Designing a minibinder against a bacterial copper ion binding protein

Target, a bacterial copper ion binding protein: MFKLNIEGMSCQHCVNTVTKILESMGNLKNIKVSLEDKAAYFEADKGGDFELIKAKVEEKGYKVTGWEEK

Starting binder: GKEEKLQEVINEFFDRLEEDLAPVMPPADANKLFGPVMSLLLKYDDADKFVDALSKLIRSKYSKSTVEKVLKVAKRNFREFLREVRLRVLN

Folding the sequences together gives this model.
């Protein structure tokens, strides 16, 4: 399981936006986005393309500050 | 139920607001407004009062021109939100 640290989400609308981006990757499972944690959680069978995920999330005005495998 | 319909109307409001704010400010700034707007959205049934409250939250952060554009966009979208609540949630 991976955790993606995200700054700039301020309400459920922001959460919905990040969720849709992660869903659009096509290879991520069990996606959960948390305002409280300032993070998104997901599974990827062969690892995620974190640079592409970061680029897409940052294009919408959020900031990806890091990620970690859990 | 009425709760699901209200959530749909709220979602549509934020989608329109985000689209209409795109020519007014960078997405990072718009994203910072969504929380404050959410906190005000269900407190008012009067667009002038809604806009006045929003103005107090943002007028120190942006130029007068940007504030005016944001408030114009927010007022238009809030009026539509109230109309949709009346039509779809309150019947």
């Amino acid at each position: 399981m991976f955790k993606l640290n995200i700054e700039g989400m301020s309400c459920q609308h922001c959460v919905n936006t990040v969720t849709k981006i992660l869903e659009s990757m096509g290879n991520l499972k069990n996606i959960k986005v948390s305002l409280e944690d300032k993070a998104a959680y997901f599974e990827a069978d062969k690892g995620g393309d974190f640079e592409l995920i970061k680029a897409k999330v940052e294009e919408k005005g959020y900031k990806v500050t890091g990620w970690e495998e859990k | 139920g009425k709760e699901e319909k209200l959530q749909e109307v709220i979602n549509e409001f934020f989608d329109r607001l985000e689209e209409d704010l795109a020519p007014v400010m960078p997405p990072a700034d718009a994203n910072k407004l969504f929380g404050p707007v959410m906190s005000l959205l269900l407190k008012y049934d009067d667009a002038d009062k809604f806009v006045d409250a929003l103005s107090k939250l943002i007028r120190s952060k942006y130029s007068k021109s940007t504030v005016e554009k944001v408030l114009k966009v927010a007022k238009r979208n809030f009026r539509e939100f109230l109309r949709e609540v009346r039509l779809r949630v309150l019947n």

Every structure and outcome here comes from a structure prediction model, and no binding was measured.

1. Q: Should G35→I be a priority when choosing which binders to make? A: No, predicted binding falls far below that of the starting binder, which remains the working design. G35, in the binder's second helix, makes a backbone hydrogen bond to S10 in a target loop. With isoleucine there, the model cannot place the binder reliably. Glycine lets a helix approach its partner very closely, so a branched side chain probably holds the two apart.

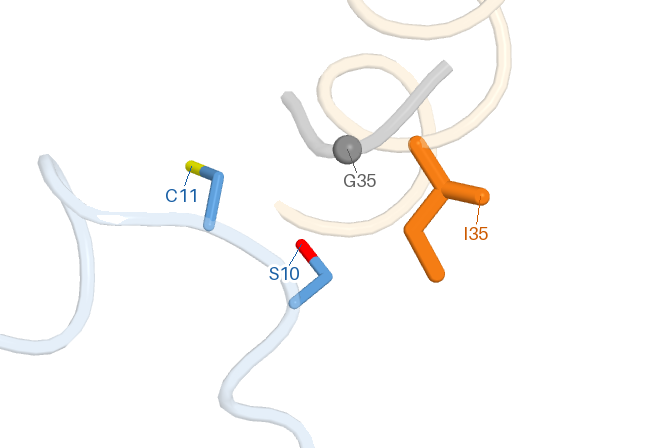
G35→I beside target S10 and C11, with the old side chain in gray, the new one in orange and target residues in blue. These views use one predicted model apiece and draw its polar contacts as dashes; the description keeps to bonds found in a majority of the models.

2. Q: Suppose D52→K is introduced into the binder. What happens to its binding? A: Little change is predicted, and the mutation is not kept. Position 52 lies in the binder's third helix, where neither aspartate nor lysine makes steady contact with the target. That probably explains why even a reversal of charge is tolerated.

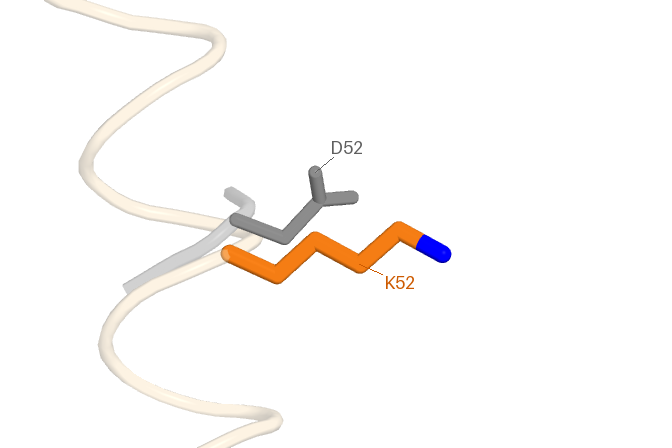
D52→K, with no target residue near enough to be drawn.

3. Q: Is the E18→D candidate predicted to be the better binder? A: No, it is predicted to be comparable, so E18 stays. From the binder's first helix, E18 hydrogen bonds to H13 in a target helix. The shorter aspartate keeps that bond and also rests against H13, while binder D15 gains a salt bridge to target K20. These additions bring no clear advantage, but either acid seems able to partner the histidine.

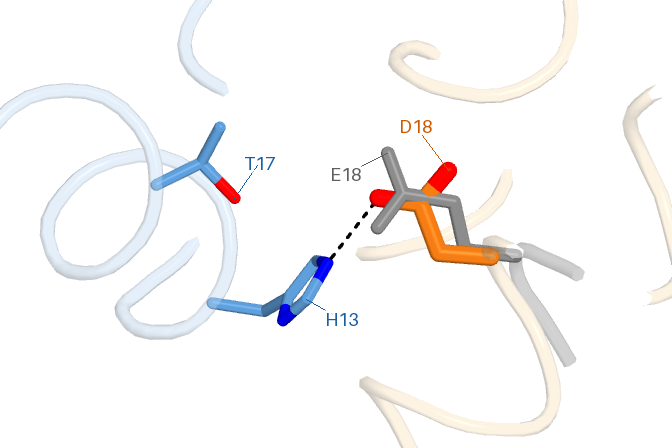
E18→D with target H13 and T17.

4. Q: Will F14→L let the binder engage the target more strongly? A: No, much less strongly, according to the prediction. F14, in the binder's first helix, lies against target H13, and the leucine candidate has no dependable binding arrangement. Leucine is still hydrophobic, but it is smaller and lacks a flat aromatic face, which may be what the histidine ring needs beside it.

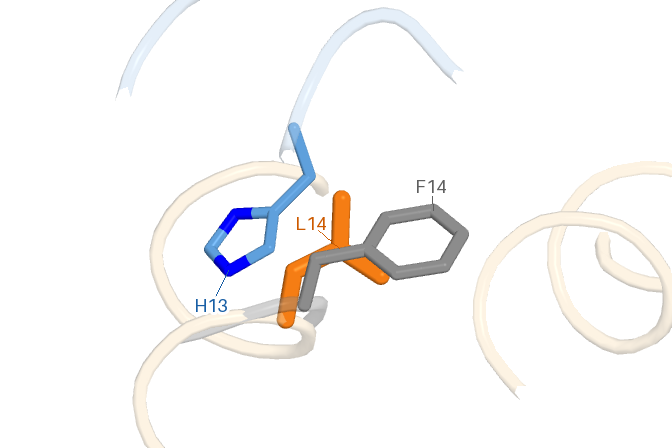
F14→L next to target H13.

5. Q: Would P27→Q be a step backward for this binder? A: No, it is a predicted step forward, and this candidate becomes the working design. P27, in the binder's second helix, only grazes target E59, K60 and G61. Glutamine settles against K60 and G61, where a target helix gives way to a loop. Its longer, flexible side chain plausibly fits this edge better. Elsewhere, binder N31 loses a hydrogen bond to target Y62, yet the candidate still comes out ahead.

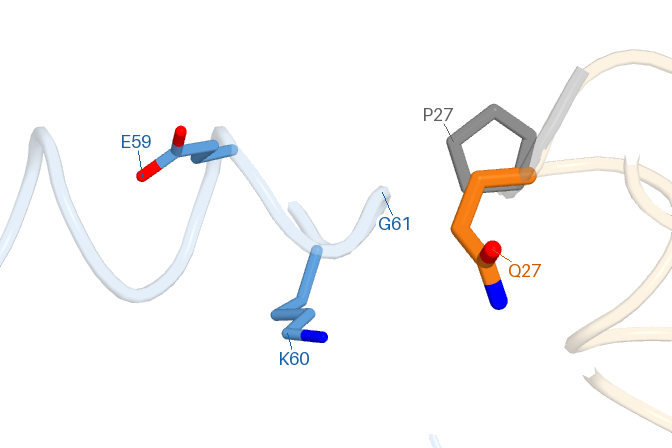
P27→Q with target E59, K60 and G61.

6. Q: Does the E18→K candidate outperform the working design at binding? A: No, it is predicted to underperform badly. E18 offers a hydrogen bond to target H13, whereas with lysine the model finds no convincing complex. A carboxylate can accept a hydrogen bond from histidine and a charged lysine amine cannot, so the likely problem is the loss of that pairing.

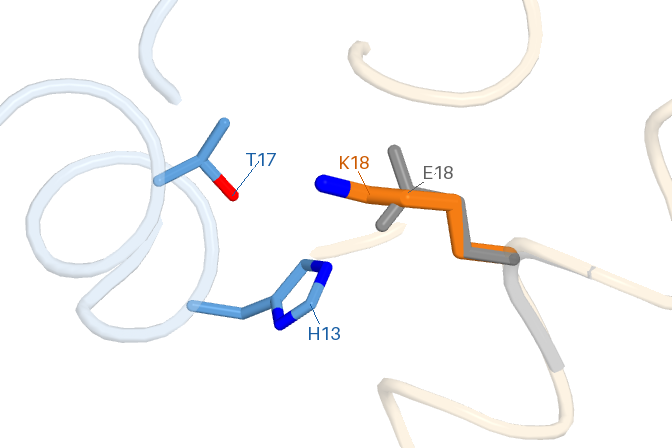
E18→K, laid onto the earlier design's pose, with target H13 and T17.

7. Q: Does E18→H deserve priority among the binders to make? A: No, computed binding drops steeply. Replacing the glutamate that bonds to target H13 leaves the binder's placement uncertain. Histidine can both donate and accept hydrogen bonds, but it has a different shape and no negative charge. Hydrogen bonding ability alone appears to be insufficient here.

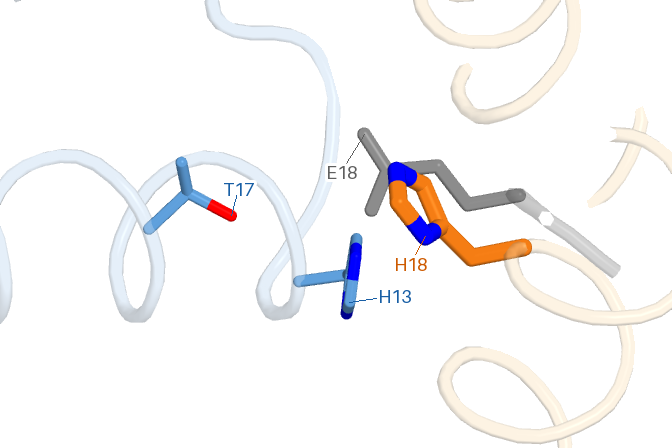
E18→H alongside target H13 and T17.

8. Q: Suppose the binder carries E18→S. How does its binding respond? A: It is expected to weaken greatly, and E18 is retained. The link to target H13 gives way to a complex the model cannot resolve with confidence. Serine is polar, but short and neutral. Of the residues tried here, only glutamate and aspartate support the modelled interface, which suggests that the carboxylate is what matters.

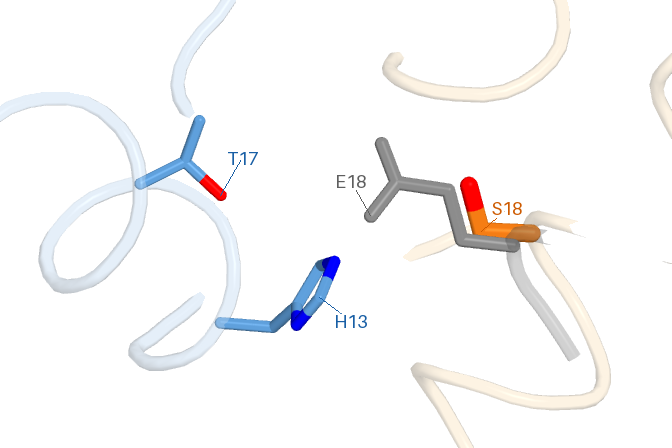
E18→S near target H13 and T17.

9. Q: Is the Q27→E candidate predicted to bind better? A: No, it is predicted to be far worse. Binder Q27 rests against target K60 and G61, but with glutamate no reliable docking emerges. The two side chains are almost the same size, which points to their chemistry. Although K60 might seem to invite an acid, the new charge could be repelled by nearby target E59 or sit poorly beside backbone carbonyl oxygens.

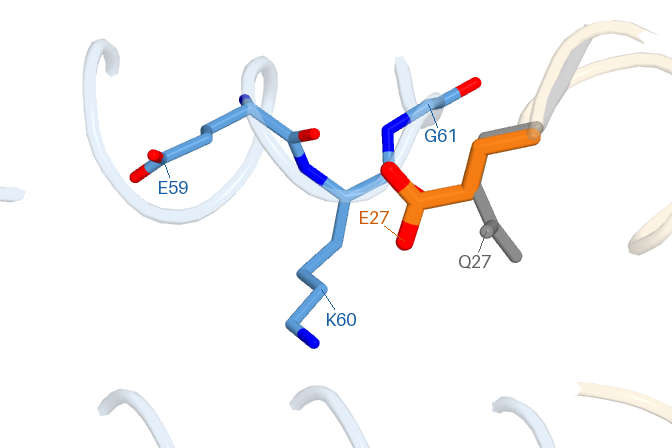
Q27→E, overlaid on the earlier design's pose, with target E59, K60 and G61.

10. Q: Will A28→G give the binder a stronger hold on the target? A: No, the modelled hold is much weaker. A28, in the binder's second helix, sits against target G61, and the glycine candidate cannot be positioned with any certainty. The mutation removes just a methyl group, but that group may fill the space beside G61. Glycine also tends to destabilize helices, and either effect could contribute.

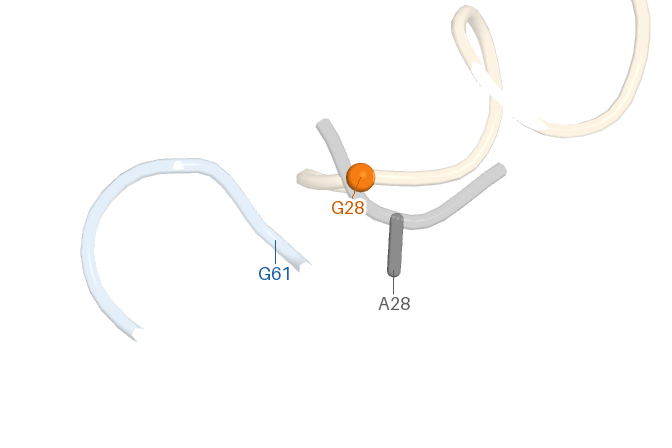
A28→G, superimposed on the earlier design's pose, with target G61.

11. Q: Would Q27→W set this binder back? A: Yes, predicted binding worsens sharply. Glutamine fits against target K60 and G61, while tryptophan leaves the model without a trustworthy complex. The large, rigid ring may be hard to accommodate at this edge, and it also gives up glutamine's amide.

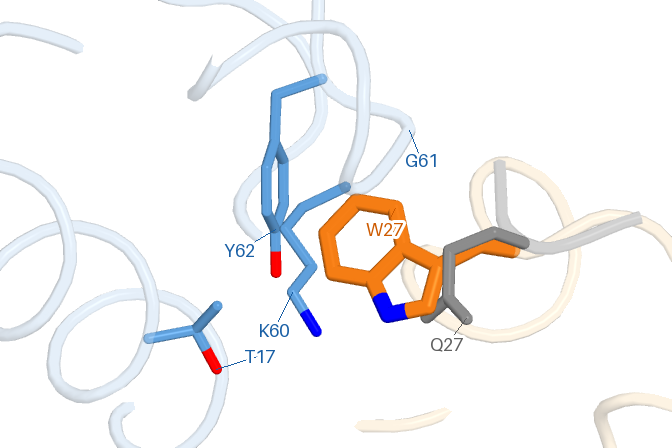
Q27→W, placed on the earlier design's pose, with target T17, K60, G61 and Y62.

12. Q: Does the Q27→M candidate bind better than the working design? A: No, it falls far short in the prediction, so Q27 stays. Here too, the fit against target K60 and G61 is replaced by an uncertain placement. Methionine resembles glutamine in length and flexibility, so bulk alone cannot account for the results at this position. Together with the glutamate and tryptophan candidates, it suggests a preference for a neutral, polar amide, although no hydrogen bond from Q27 is seen to confirm this.

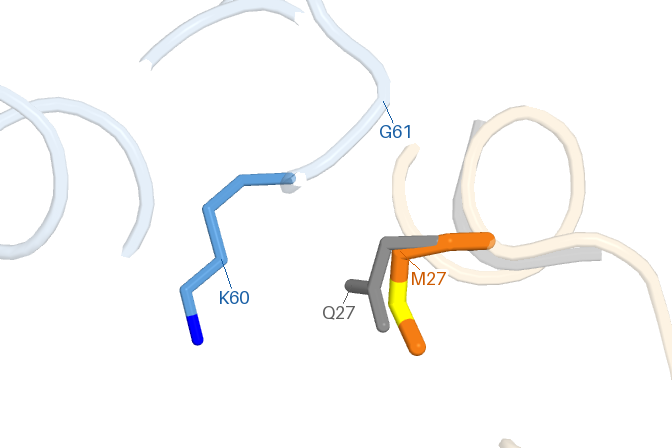
Q27→M beside target K60 and G61.

13. Q: Should K32→L be prioritized for making? A: Yes, predicted binding rises, and the mutation joins Q27 in the working design. K32, in the binder's second helix, only brushes target S10. Leucine instead nestles against G8 in the same target loop. Glycine leaves the backbone exposed, and a compact hydrophobic side chain probably covers that patch better than a long, charged one.

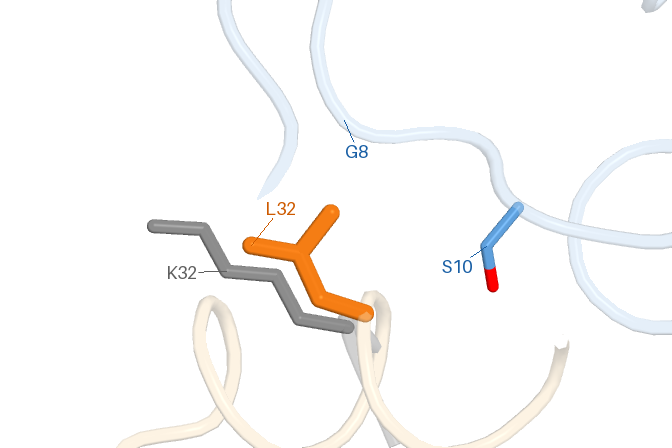
K32→L with target G8 and S10.

14. Q: Suppose N31→L is added to the working design. What becomes of its binding? A: It is predicted to weaken severely. N31, in the binder's second helix, hydrogen bonds through its backbone to target S10, makes another hydrogen bond to the backbone of K60, and leans against Y62. With leucine, the model settles on no credible arrangement. Leucine is similar in size but has no polar side-chain atoms, so it probably leaves the K60 backbone without its partner.

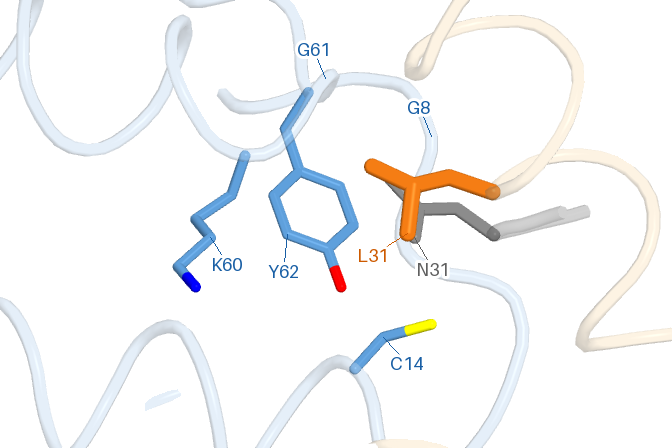
N31→L among target G8, C14, K60, G61 and Y62.

15. Q: Is the Q27→P candidate predicted to be the stronger binder? A: No, it is predicted to be much weaker, and glutamine is kept. Returning to proline, now with L32 present, preserves contact with target G61 but loses contact with K60. Binder N31 regains its hydrogen bond to target Y62, which does not make up the difference. This agrees with the earlier comparison of the two residues and suggests that glutamine's fit matters more than that bond.

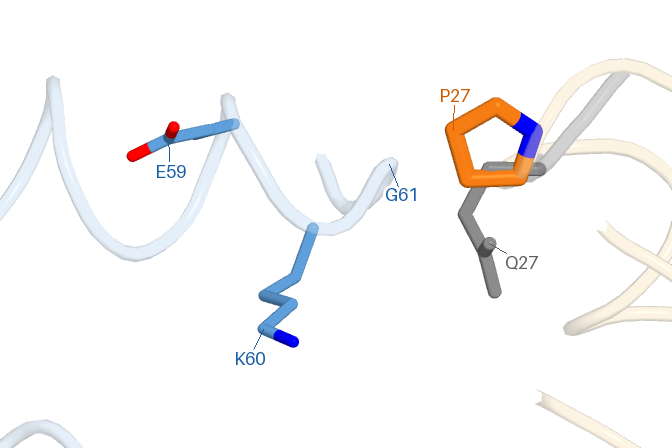
Q27→P near target E59, K60 and G61.

16. Q: Will M38→D let the binder grip the target more tightly? A: Yes, more tightly in the prediction, and D38 enters the working design. M38, in the binder's second helix, lies against C11 in a target loop, and aspartate does the same, so the contacts do not explain the gain. One possibility is that a short, negative side chain suits the start of the adjoining target helix, since the amino ends of helices often favor acidic neighbors.

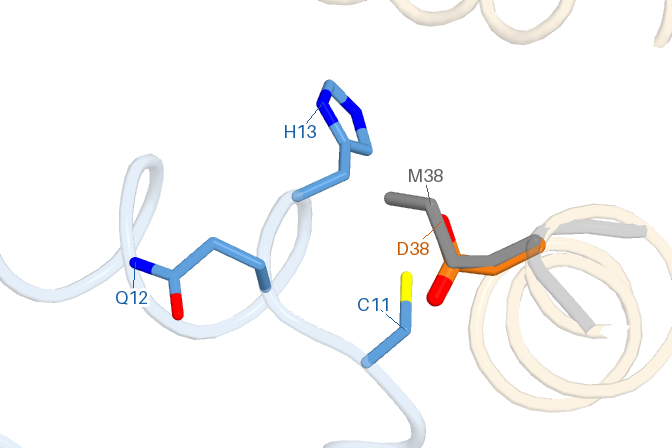
M38→D with target C11, Q12 and H13.

17. Q: Would N31→M be a step backward? A: Yes, a large one in predicted binding, so N31 remains. Asparagine connects with target S10, K60 and Y62, whereas the methionine candidate has no well-defined position on the target. Methionine is more flexible than leucine, yet also does poorly. Both lack the amide, which supports the inference that this site needs a polar side chain.

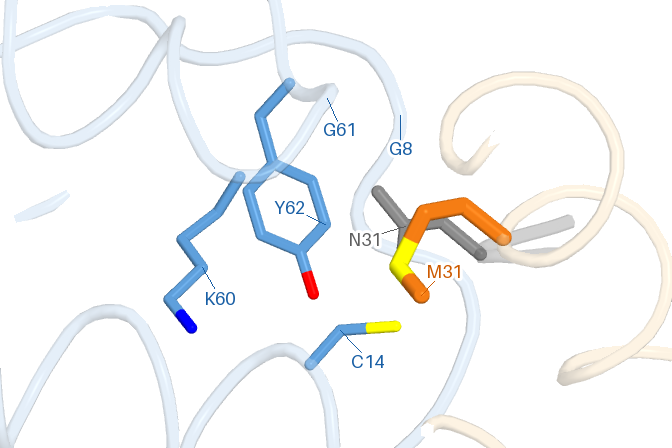
N31→M surrounded by target G8, C14, K60, G61 and Y62.

The best design carries P27→Q, K32→L and M38→D. It is predicted to bind far better than the starting binder, and its interface is modelled with confidence.

Final binder: GKEEKLQEVINEFFDRLEEDLAPVMPQADANLLFGPVDSLLLKYDDADKFVDALSKLIRSKYSKSTVEKVLKVAKRNFREFLREVRLRVLN

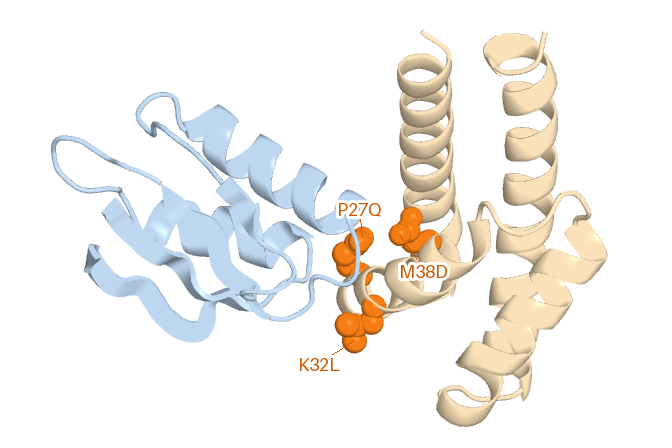
The whole final complex, with the target in pale blue, the binder in pale orange and side chains that differ from the start as orange spheres.

For this target, the predictions favor a binder that meets H13 with both an aromatic ring and an acid, supplied by F14 and by glutamate or aspartate at 18. Binder F34 also rests against target H13 and C14, though no mutation tests its importance. Along the target loop from G8 to C11, they favor hydrophobic L32 against G8, glycine at 35 for a close approach to S10, and aspartate over methionine at 38 beside C11. Around target K60, G61 and Y62, they favor neutral amides at binder positions 27 and 31, with the small methyl group of A28 against G61.

The predictions argue against replacing the acid at 18 with a basic or neutral residue, trading F14 for leucine, adding bulk at 35 or trimming A28 to glycine. They also disfavor hydrophobic residues at 27 and 31, and glutamate or proline at 27. Reversing the charge at 52, away from the interface, is expected to make little difference.